The target, an SHSP domain-containing protein from a Thermoprotei archaeon, had this sequence: MAWNMLLFRVGGEGLRLMRLTRGVIVDEDSENLYIYVMLPGFRKEDIEVYTNGRIVRIEAKVPEVLKKFVRSEKIVRRIPITSTVDVDKAKSRFENGLLMVTLPKKAKGKKIAVE

The starting design was a 65-residue minibinder: MELSDEEILRKYSGLSAEELGRRIVEALDADEDPEEYYVIMDRSNPEKGDAIFEAFLKFRAERRQ

Structure prediction before any mutation:
């Protein structure tokens, strides 16, 4: 069962459809966690991104042209956050069908002042 | 499946946060769909959601060595 994945019917090649709907890439460097979500054909104003520090939840209204391929009114993607991040500094952008969510990491360890 | 967020929360209401965090890691290792556990981690009250998250990170770290 595919969780919140887009389903496309392309000449009966279901495997190609699953590859398209697995367009979620999580990457990180020393300063940030990055989540890339492929949402071709979606409009920026129809995408909402939420985070509570545990999960990034992405909700995107399915445009009319794609509703013959996607049965729900919207898609929901939930991506677990794999590092401790600063949710107050999280940001996102959507460009050319690609949503990028950037979550700055919190430093490991905290200097405790001796008073 | 097509369970609502509320139905998923009820389905797993008897599991501890530790058990739920472990199940996420086990599902990922088994290439199984973890979505229902993500719903619980997302939609539970903040205390339980945080506990599931911490358990998930703990067991994930143990699996990665």
């Amino acid at each position: 069962m595919a969780w919140n994945m887009l389903l496309f019917r392309v000449g009966g090649e279901g495997l190609r459809l699953m590859r398209l709907t697995r367009g979620v890439i999580v990457d990180e460097d020393s300063e940030n966690l990055y989540i890339y979500v492929m949402l071709p054909g979606f409009r920026k104003e129809d995408i909402e991104v939420y985070t509570n520090g545990r999960i990034v939840r992405i909700e995107a209204k399915v445009p009319e042209v794609l509703k013959k391929f996607v049965r729900s009114e919207k898609i929901v993607r939930r991506i677990p956050i794999t590092s401790t991040v600063d949710v107050d500094k999280a940001k996102s952008r959507f460009e050319n069908g690609l949503l990028m969510v950037t979550l700055p990491k919190k430093a490991k360890g905290k200097k405790i002042a001796v008073e | 499946m097509e369970l609502s967020d509320e139905e998923i929360l009820r389905k797993y209401s008897g599991l501890s946060a530790e058990e739920l965090g472990r199940r996420i890691v086990e599902a990922l290792d088994a290439d199984e769909d973890p979505e229902e556990y993500y719903v619980i981690m997302d939609r539970s009250n903040p205390e339980k959601g945080d506990a599931i998250f911490e358990a998930f990170l703990k067991f994930r770290a143990e699996r990665r060595q």

The site combined target strand residues Ile55, Arg57, Arg78 and Pro80 with loops spanning Asn52 to Arg54 and Ile81 to Thr84, placing nonpolar surface among positive charges. The starting binder approached it mainly with helix 3 (including Tyr38, Met41 and Asp42) and helix 4 (including Phe53, Phe56 and Leu57). All structures here were predicted, and every binding outcome was inferred from them without measurement.

## Design 1: M41N and D42N

Introducing M41N and D42N into helix 3 was expected to reduce affinity, so the starting design stayed. Binder Met41 had packed against target Arg54 and Ile55, while Asp42 had formed salt bridges with target Arg57 and Arg78. The variant could not be placed reliably. Losing either the nonpolar bulk or the negative charge may have been responsible.

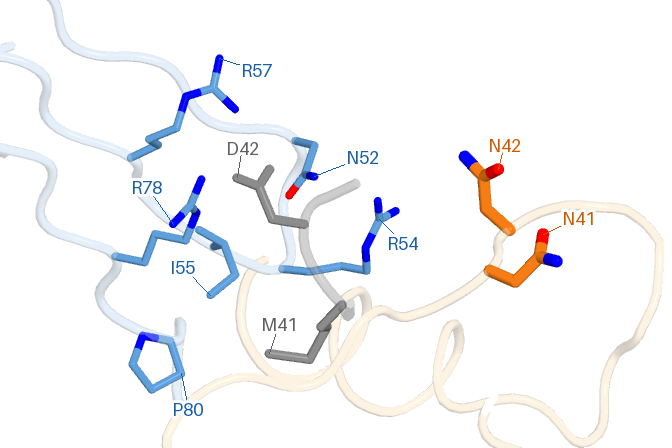
M41N and D42N are overlaid on the earlier pose near target Arg54, Ile55, Arg57 and Arg78, with old side chains gray, new ones orange and target residues blue. Here and below, any dashes link polar atoms that lie close in one sampled model; the text follows the consensus of the predictions, so the two can differ.

## Design 2: M1E and F53L

The pair M1E and F53L was also expected to reduce affinity relative to the start and was dropped. Binder Met1 had no lasting target contact, whereas Phe53 in helix 4 had rested against target Arg54 and Ile81. Loss of the ring was therefore the likelier cause, although no dependable pose emerged to show it.

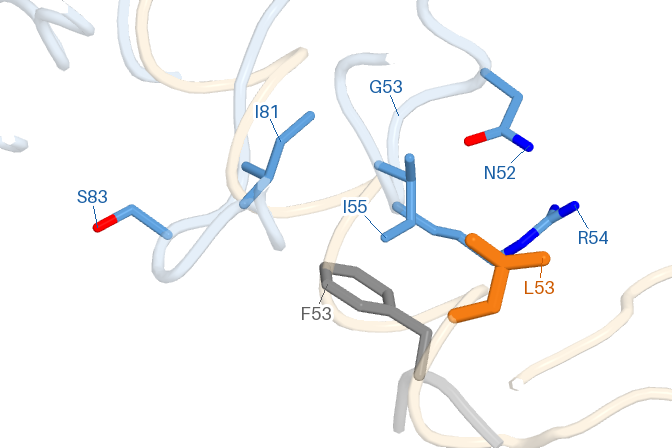
F53L is overlaid on the earlier pose near target Arg54 and Ile81.

## Design 3: F53H and F56Y

Together, F53H and F56Y in helix 4 were expected to enhance affinity greatly, giving a new best design so far. Binder His53 still packed against target Arg54, and it hydrogen-bonded to the backbone of target Ile81, where phenylalanine had only packed. Binder Tyr56 kept the contact with target Pro80 and added Thr82. Rings bearing polar groups seemed to suit this loop, outweighing a lost backbone hydrogen bond from binder Gly49 to target Arg54, but neither substitution could be credited alone.

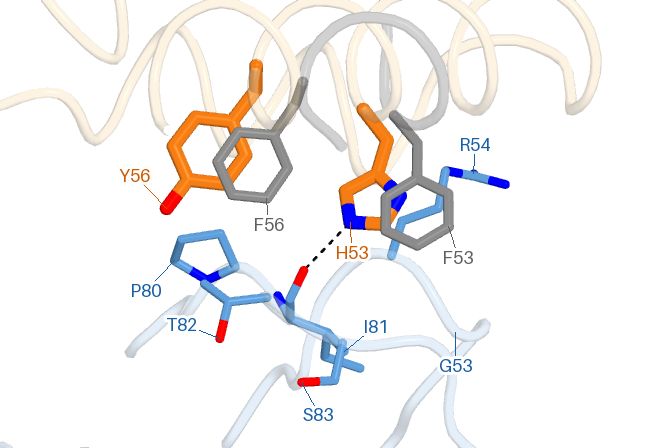
F53H and F56Y are shown with target Arg54, Pro80, Ile81 and Thr82.

## Design 4: Y38H and V39R

Added to design 3, Y38H and V39R were expected to reduce affinity sharply and were discarded. In helix 3, binder Tyr38 had covered target Ile55, Arg78 and Pro80, with Val39 also against that arginine. The new pose was uncertain, but a smaller ring might have covered less surface, and Arg39 might have been repelled.

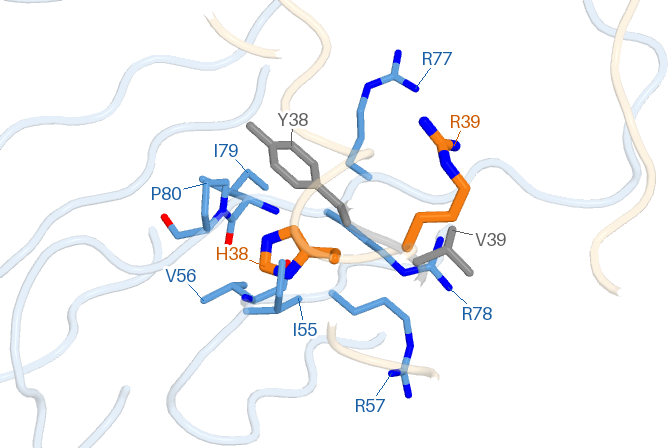
Y38H and V39R are superimposed on the earlier pose beside target Ile55, Arg78 and Pro80.

## Design 5: D42I and H53D

With D42I and H53D, a large reduction in affinity was expected, and design 3 was retained. No convincing complex was predicted. Isoleucine could not replace the salt bridges from binder Asp42 to target Arg57 and Arg78, and aspartate lacked the ring that His53 had laid against target Arg54. Either loss could have mattered.

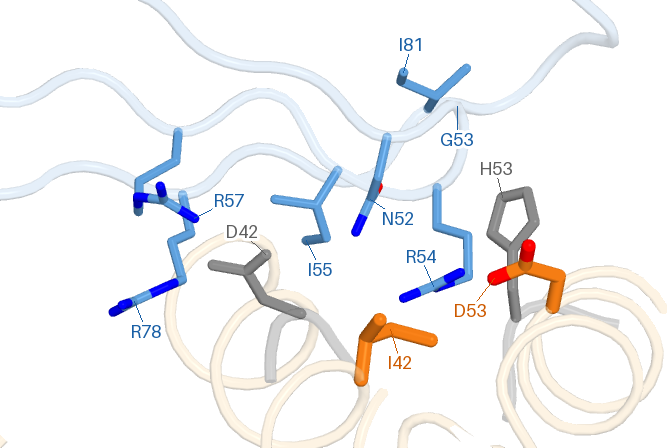
D42I and H53D are overlaid on the earlier pose among target Arg54, Arg57, Arg78 and Ile81.

## Design 6: E35L and D42R

The helix 3 substitutions E35L and D42R were expected to reduce affinity greatly and were not kept. Both original binder acids had formed salt bridges with target Arg78, and Asp42 also with target Arg57. Removing them and adding a positive charge probably turned attraction into repulsion, though the variant's placement was unresolved.

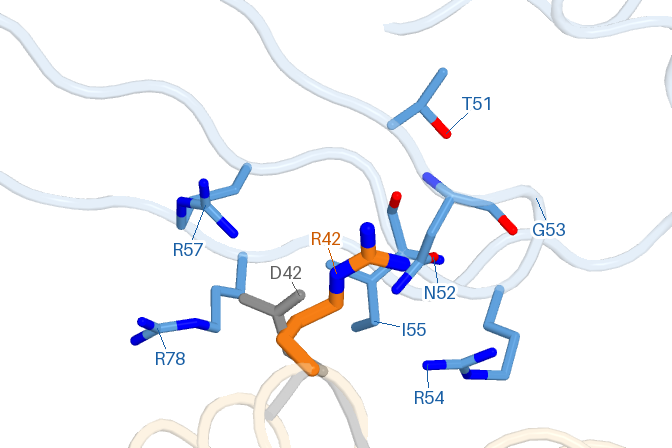
D42R is placed on the earlier pose near target Ile55, Arg57 and Arg78.

## Design 7: E2R and L57W

Combining E2R with L57W was expected to reduce affinity strongly, leaving design 3 ahead. Binder Glu2, in a loop, had made no stable target contact, while Leu57 in helix 4 had packed against target Thr82. Tryptophan may have fitted poorly there, but without a reliable pose this remained conjecture.

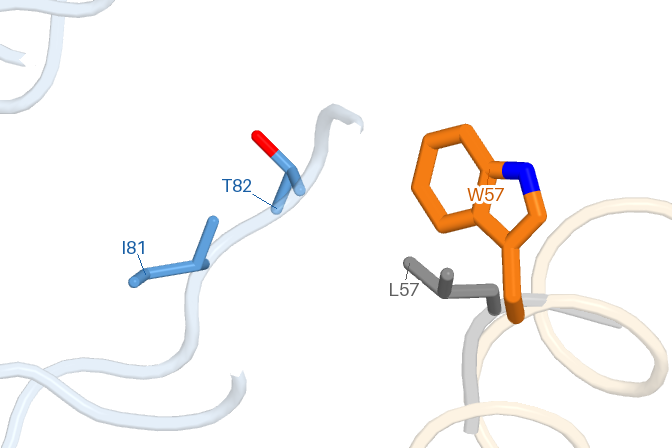
L57W is overlaid on the earlier pose beside target Ile81 and Thr82.

## Design 8: D50Y and L57F

Two helix 4 substitutions, D50Y and L57F, were expected to reduce affinity greatly and were set aside. They removed the salt bridge from binder Asp50 to target Arg54 and put a rigid ring where Leu57 had met target Thr82. The predicted complex was too uncertain to show which change mattered more.

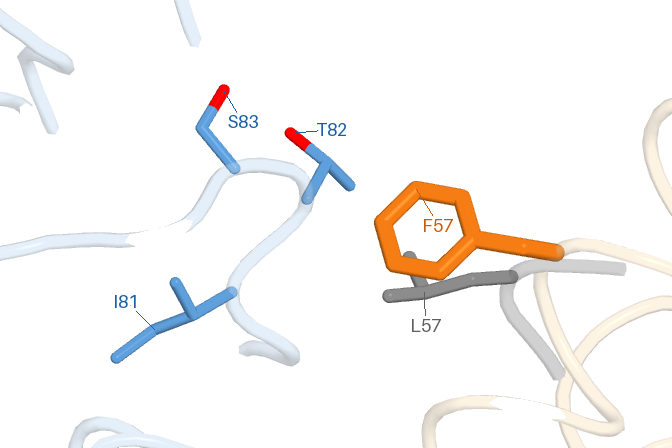
L57F is superimposed on the earlier pose near target Ile81, Thr82 and Ser83.

## Design 9: D42Q and R43Y

Affinity was expected to fall steeply with D42Q and R43Y, so design 3 stood. Binder Gln42 made backbone hydrogen bonds to target Asn52 and Arg54 and a hydrogen bond to target Arg78. Binder Tyr43 replaced a positive charge near that arginine and hydrogen-bonded to target Arg57. The salt bridges of Asp42 were gone, however, suggesting that neutral hydrogen bonds were a poor exchange for charge pairing here.

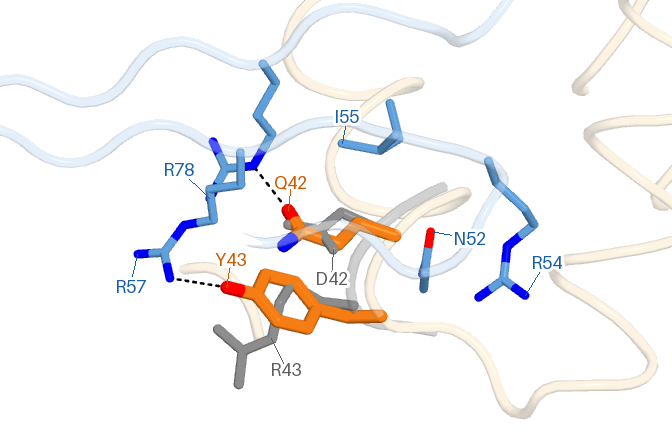
D42Q and R43Y are shown with target Asn52, Arg54, Arg57 and Arg78.

## Design 10: L28E and D50N

The substitutions L28E and D50N were expected to enhance affinity over design 3, and both were carried forward. In helix 2, binder Glu28 grazed target Pro80, whereas leucine had made no steady contact. Binder Asn50 held target Arg54 with a hydrogen bond instead of a salt bridge. The pose also shifted, giving binder Asp42 a backbone hydrogen bond to target Asn52 and bringing Leu57 against target Ser83. The benefit may thus have arisen partly away from the substituted positions.

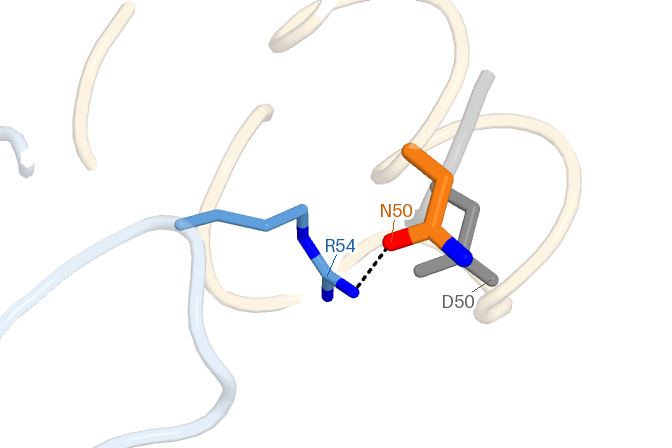
D50N is shown beside target Arg54.

## Design 11: E28Q and D33T

Made on design 10, E28Q and D33T were expected to enhance affinity, and this became the best design so far. Binder Gln28 brushed target Pro80 as lightly as glutamate had, and loop position 33 had no steady target contact before or after. Binder Glu35 lost its salt bridge to target Arg78. These contacts did not explain the gain.

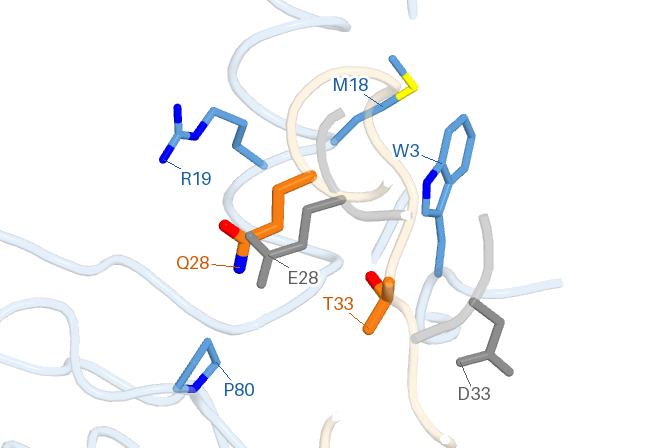
E28Q and D33T are shown with target Trp3, Met18, Arg19 and Pro80.

## Design 12: D31G and E35D

D31G and E35D were expected to leave affinity about unchanged, so design 11 remained the parent. Binder Gly31, in a loop, came just within reach of target Arg19, while neither acid at position 35 held a steady contact. Both positions appeared peripheral in this pose.

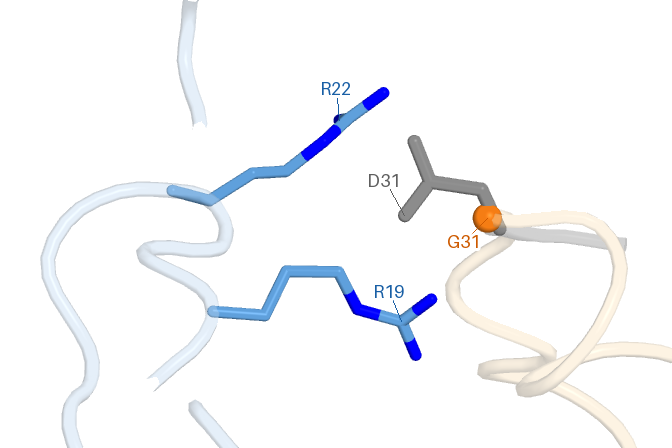
D31G is shown near target Arg19 and Arg22.

## Design 13: V39Y and D42R

Pairing V39Y with D42R was expected to reduce affinity greatly, and neither was kept. Binder Val39 had packed against target Arg78, and Asp42 had engaged target Asn52, Arg54, Ile55, Arg57 and Arg78. As in design 6, no trustworthy pose emerged, plausibly because the new arginine faced like charges.

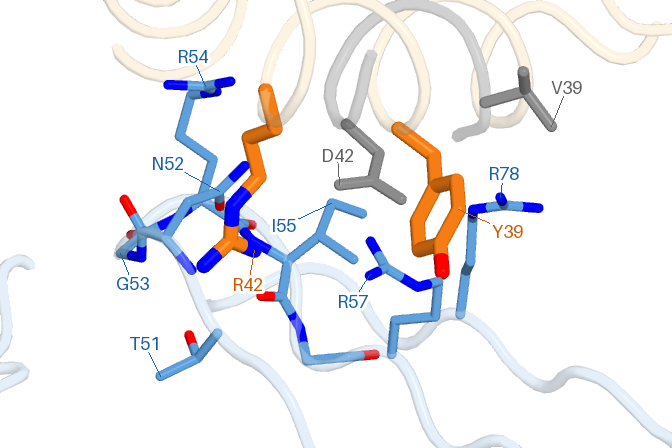
V39Y and D42R are overlaid on the earlier pose near target Asn52, Arg57 and Arg78.

## Design 14: V39I and G49E

For V39I and G49E, a large reduction in affinity was expected, leaving design 11 in place. Binder Val39 had lain against target Arg78, and Gly49 in helix 4 had only skimmed target Arg54. Larger side chains might have crowded either spot, but the pose was too doubtful to tell.

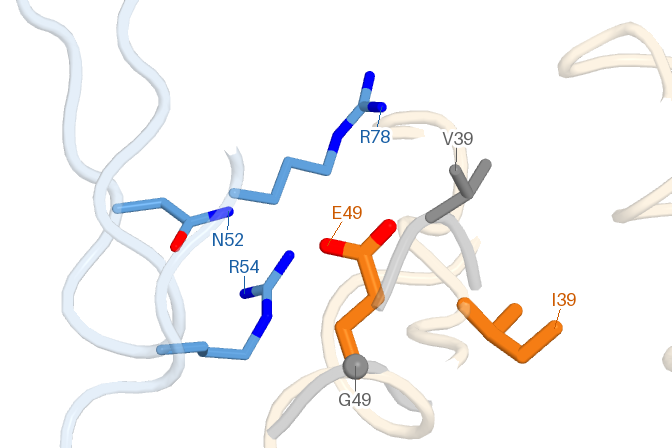
V39I and G49E are placed on the earlier pose with target Asn52, Arg54 and Arg78.

## Design 15: V39D and N50E

The acidic substitutions V39D and N50E were expected to reduce affinity sharply and were dropped. Binder Asp39 kept the packing against target Arg78 and added a salt bridge, but Glu50 hardly reached target Arg54, losing the hydrogen bond of Asn50. Extra negative charge thus seemed insufficient in itself, even at an arginine-rich site.

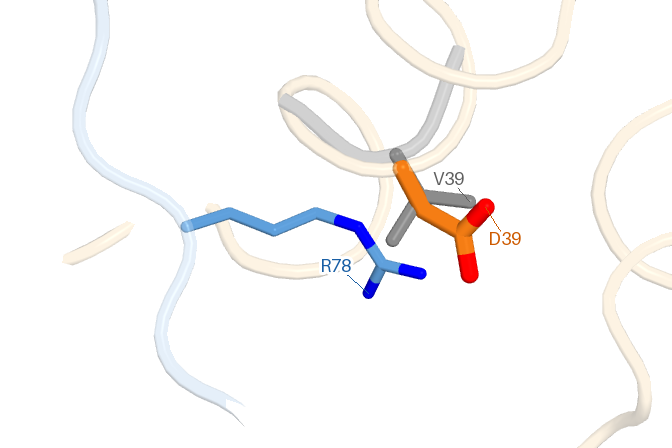
V39D is shown beside target Arg78.

## Design 16: D31E and L57R

D31E with L57R was expected to reduce affinity greatly relative to design 11, which stayed. Binder position 31 still had no steady contact, while Arg57 traded leucine's packing on target Thr82 and Ser83 for hydrogen bonds to the target's Thr82 backbone and Thr84. Binder Glu35 regained its salt bridge, but Met41 left target Pro80, Arg60 left target Thr82, and Asp42 lost a hydrogen bond to target Asn52. The new polar contacts apparently did not repay these losses.

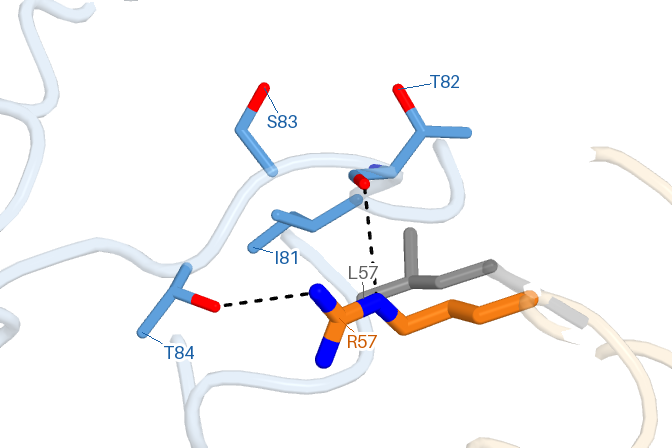
L57R is shown with target Thr82, Ser83 and Thr84.

## Design 17: D31Y and L57N

Substituting D31Y and L57N was expected to reduce affinity strongly, and both were discarded. Binder Tyr31 gained packing against target Leu7, while Asn57 kept target Thr82 but lost Ser83. Binder Met41 slipped off target Ile55, and Asp42 and Arg60 suffered the same losses as in design 16. Leucine may therefore have helped seat the wider interface.

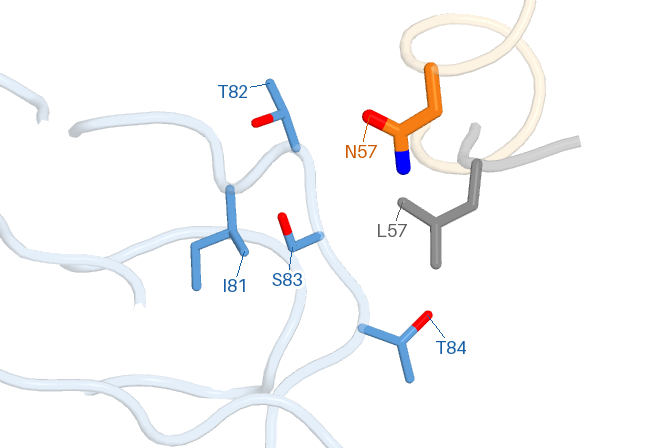
L57N is shown against target residues Ile81 to Thr84.

## Design 18: Y38R and L57A

Y38R and L57A were expected to reduce affinity greatly and were not adopted. Binder Tyr38 had packed against target Ile55, Arg78 and Pro80, and Leu57 against target Thr82 and Ser83. The variant had no credible placement, perhaps because a charged side chain and a much shorter one weakened packing on both helices.

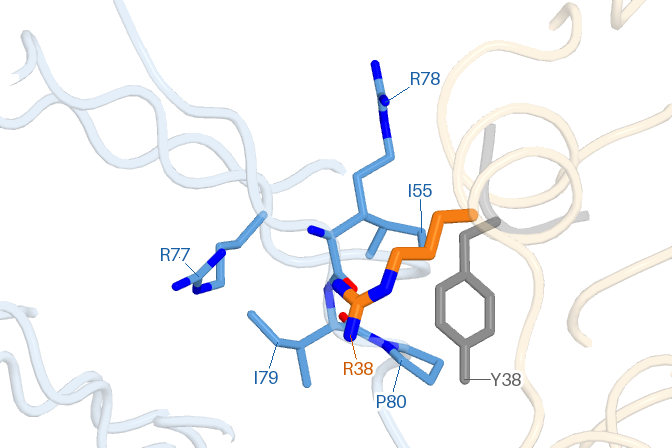
Y38R is overlaid on the earlier pose near target Ile55, Arg78 and Pro80.

## What the predictions favored

Design 11 was the best overall, and its substitutions L28Q, D33T, D50N, F53H and F56Y were together expected to enhance affinity greatly over the start. Its interface was predicted with confidence, and its sequence was: MELSDEEILRKYSGLSAEELGRRIVEAQDADETPEEYYVIMDRSNPEKGNAIHEAYLKFRAERRQ

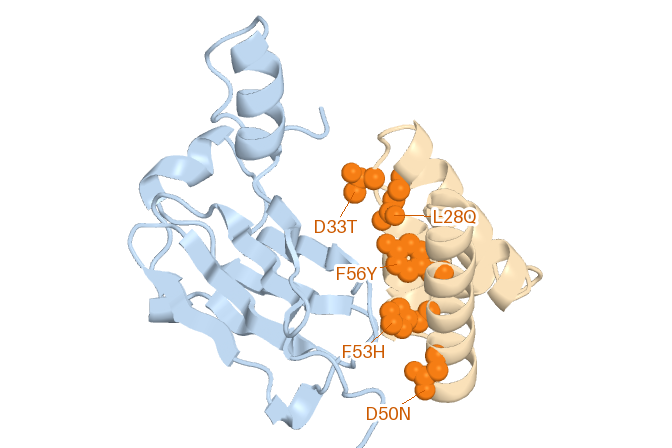
The whole final complex is shown with the target pale blue, the binder pale orange and side chains that differ from the start as orange spheres.

On binder helix 3, the predictions favored an aspartate at position 42 pairing with target Arg57 and Arg78. Around it, aromatic Tyr38, compact Val39 and nonpolar Met41 covered the target patch of Ile55, Arg78 and Pro80, while binder Asp5 in helix 1 added a salt bridge to that arginine.

On helix 4, they favored a neutral amide at position 50 beside target Arg54, polar rings at 53 and 56 along target Pro80 to Thr82, and leucine at 57, joined by Arg60, against target Thr82.

Every design that replaced binder Tyr38, Val39, Met41, Asp42 or Leu57 was expected to reduce affinity, although paired substitutions left individual effects uncertain. The predictions argued most consistently against removing or reversing the charge at position 42, and against exchanging the modest nonpolar side chains at 39 and 57 for bulkier or polar ones.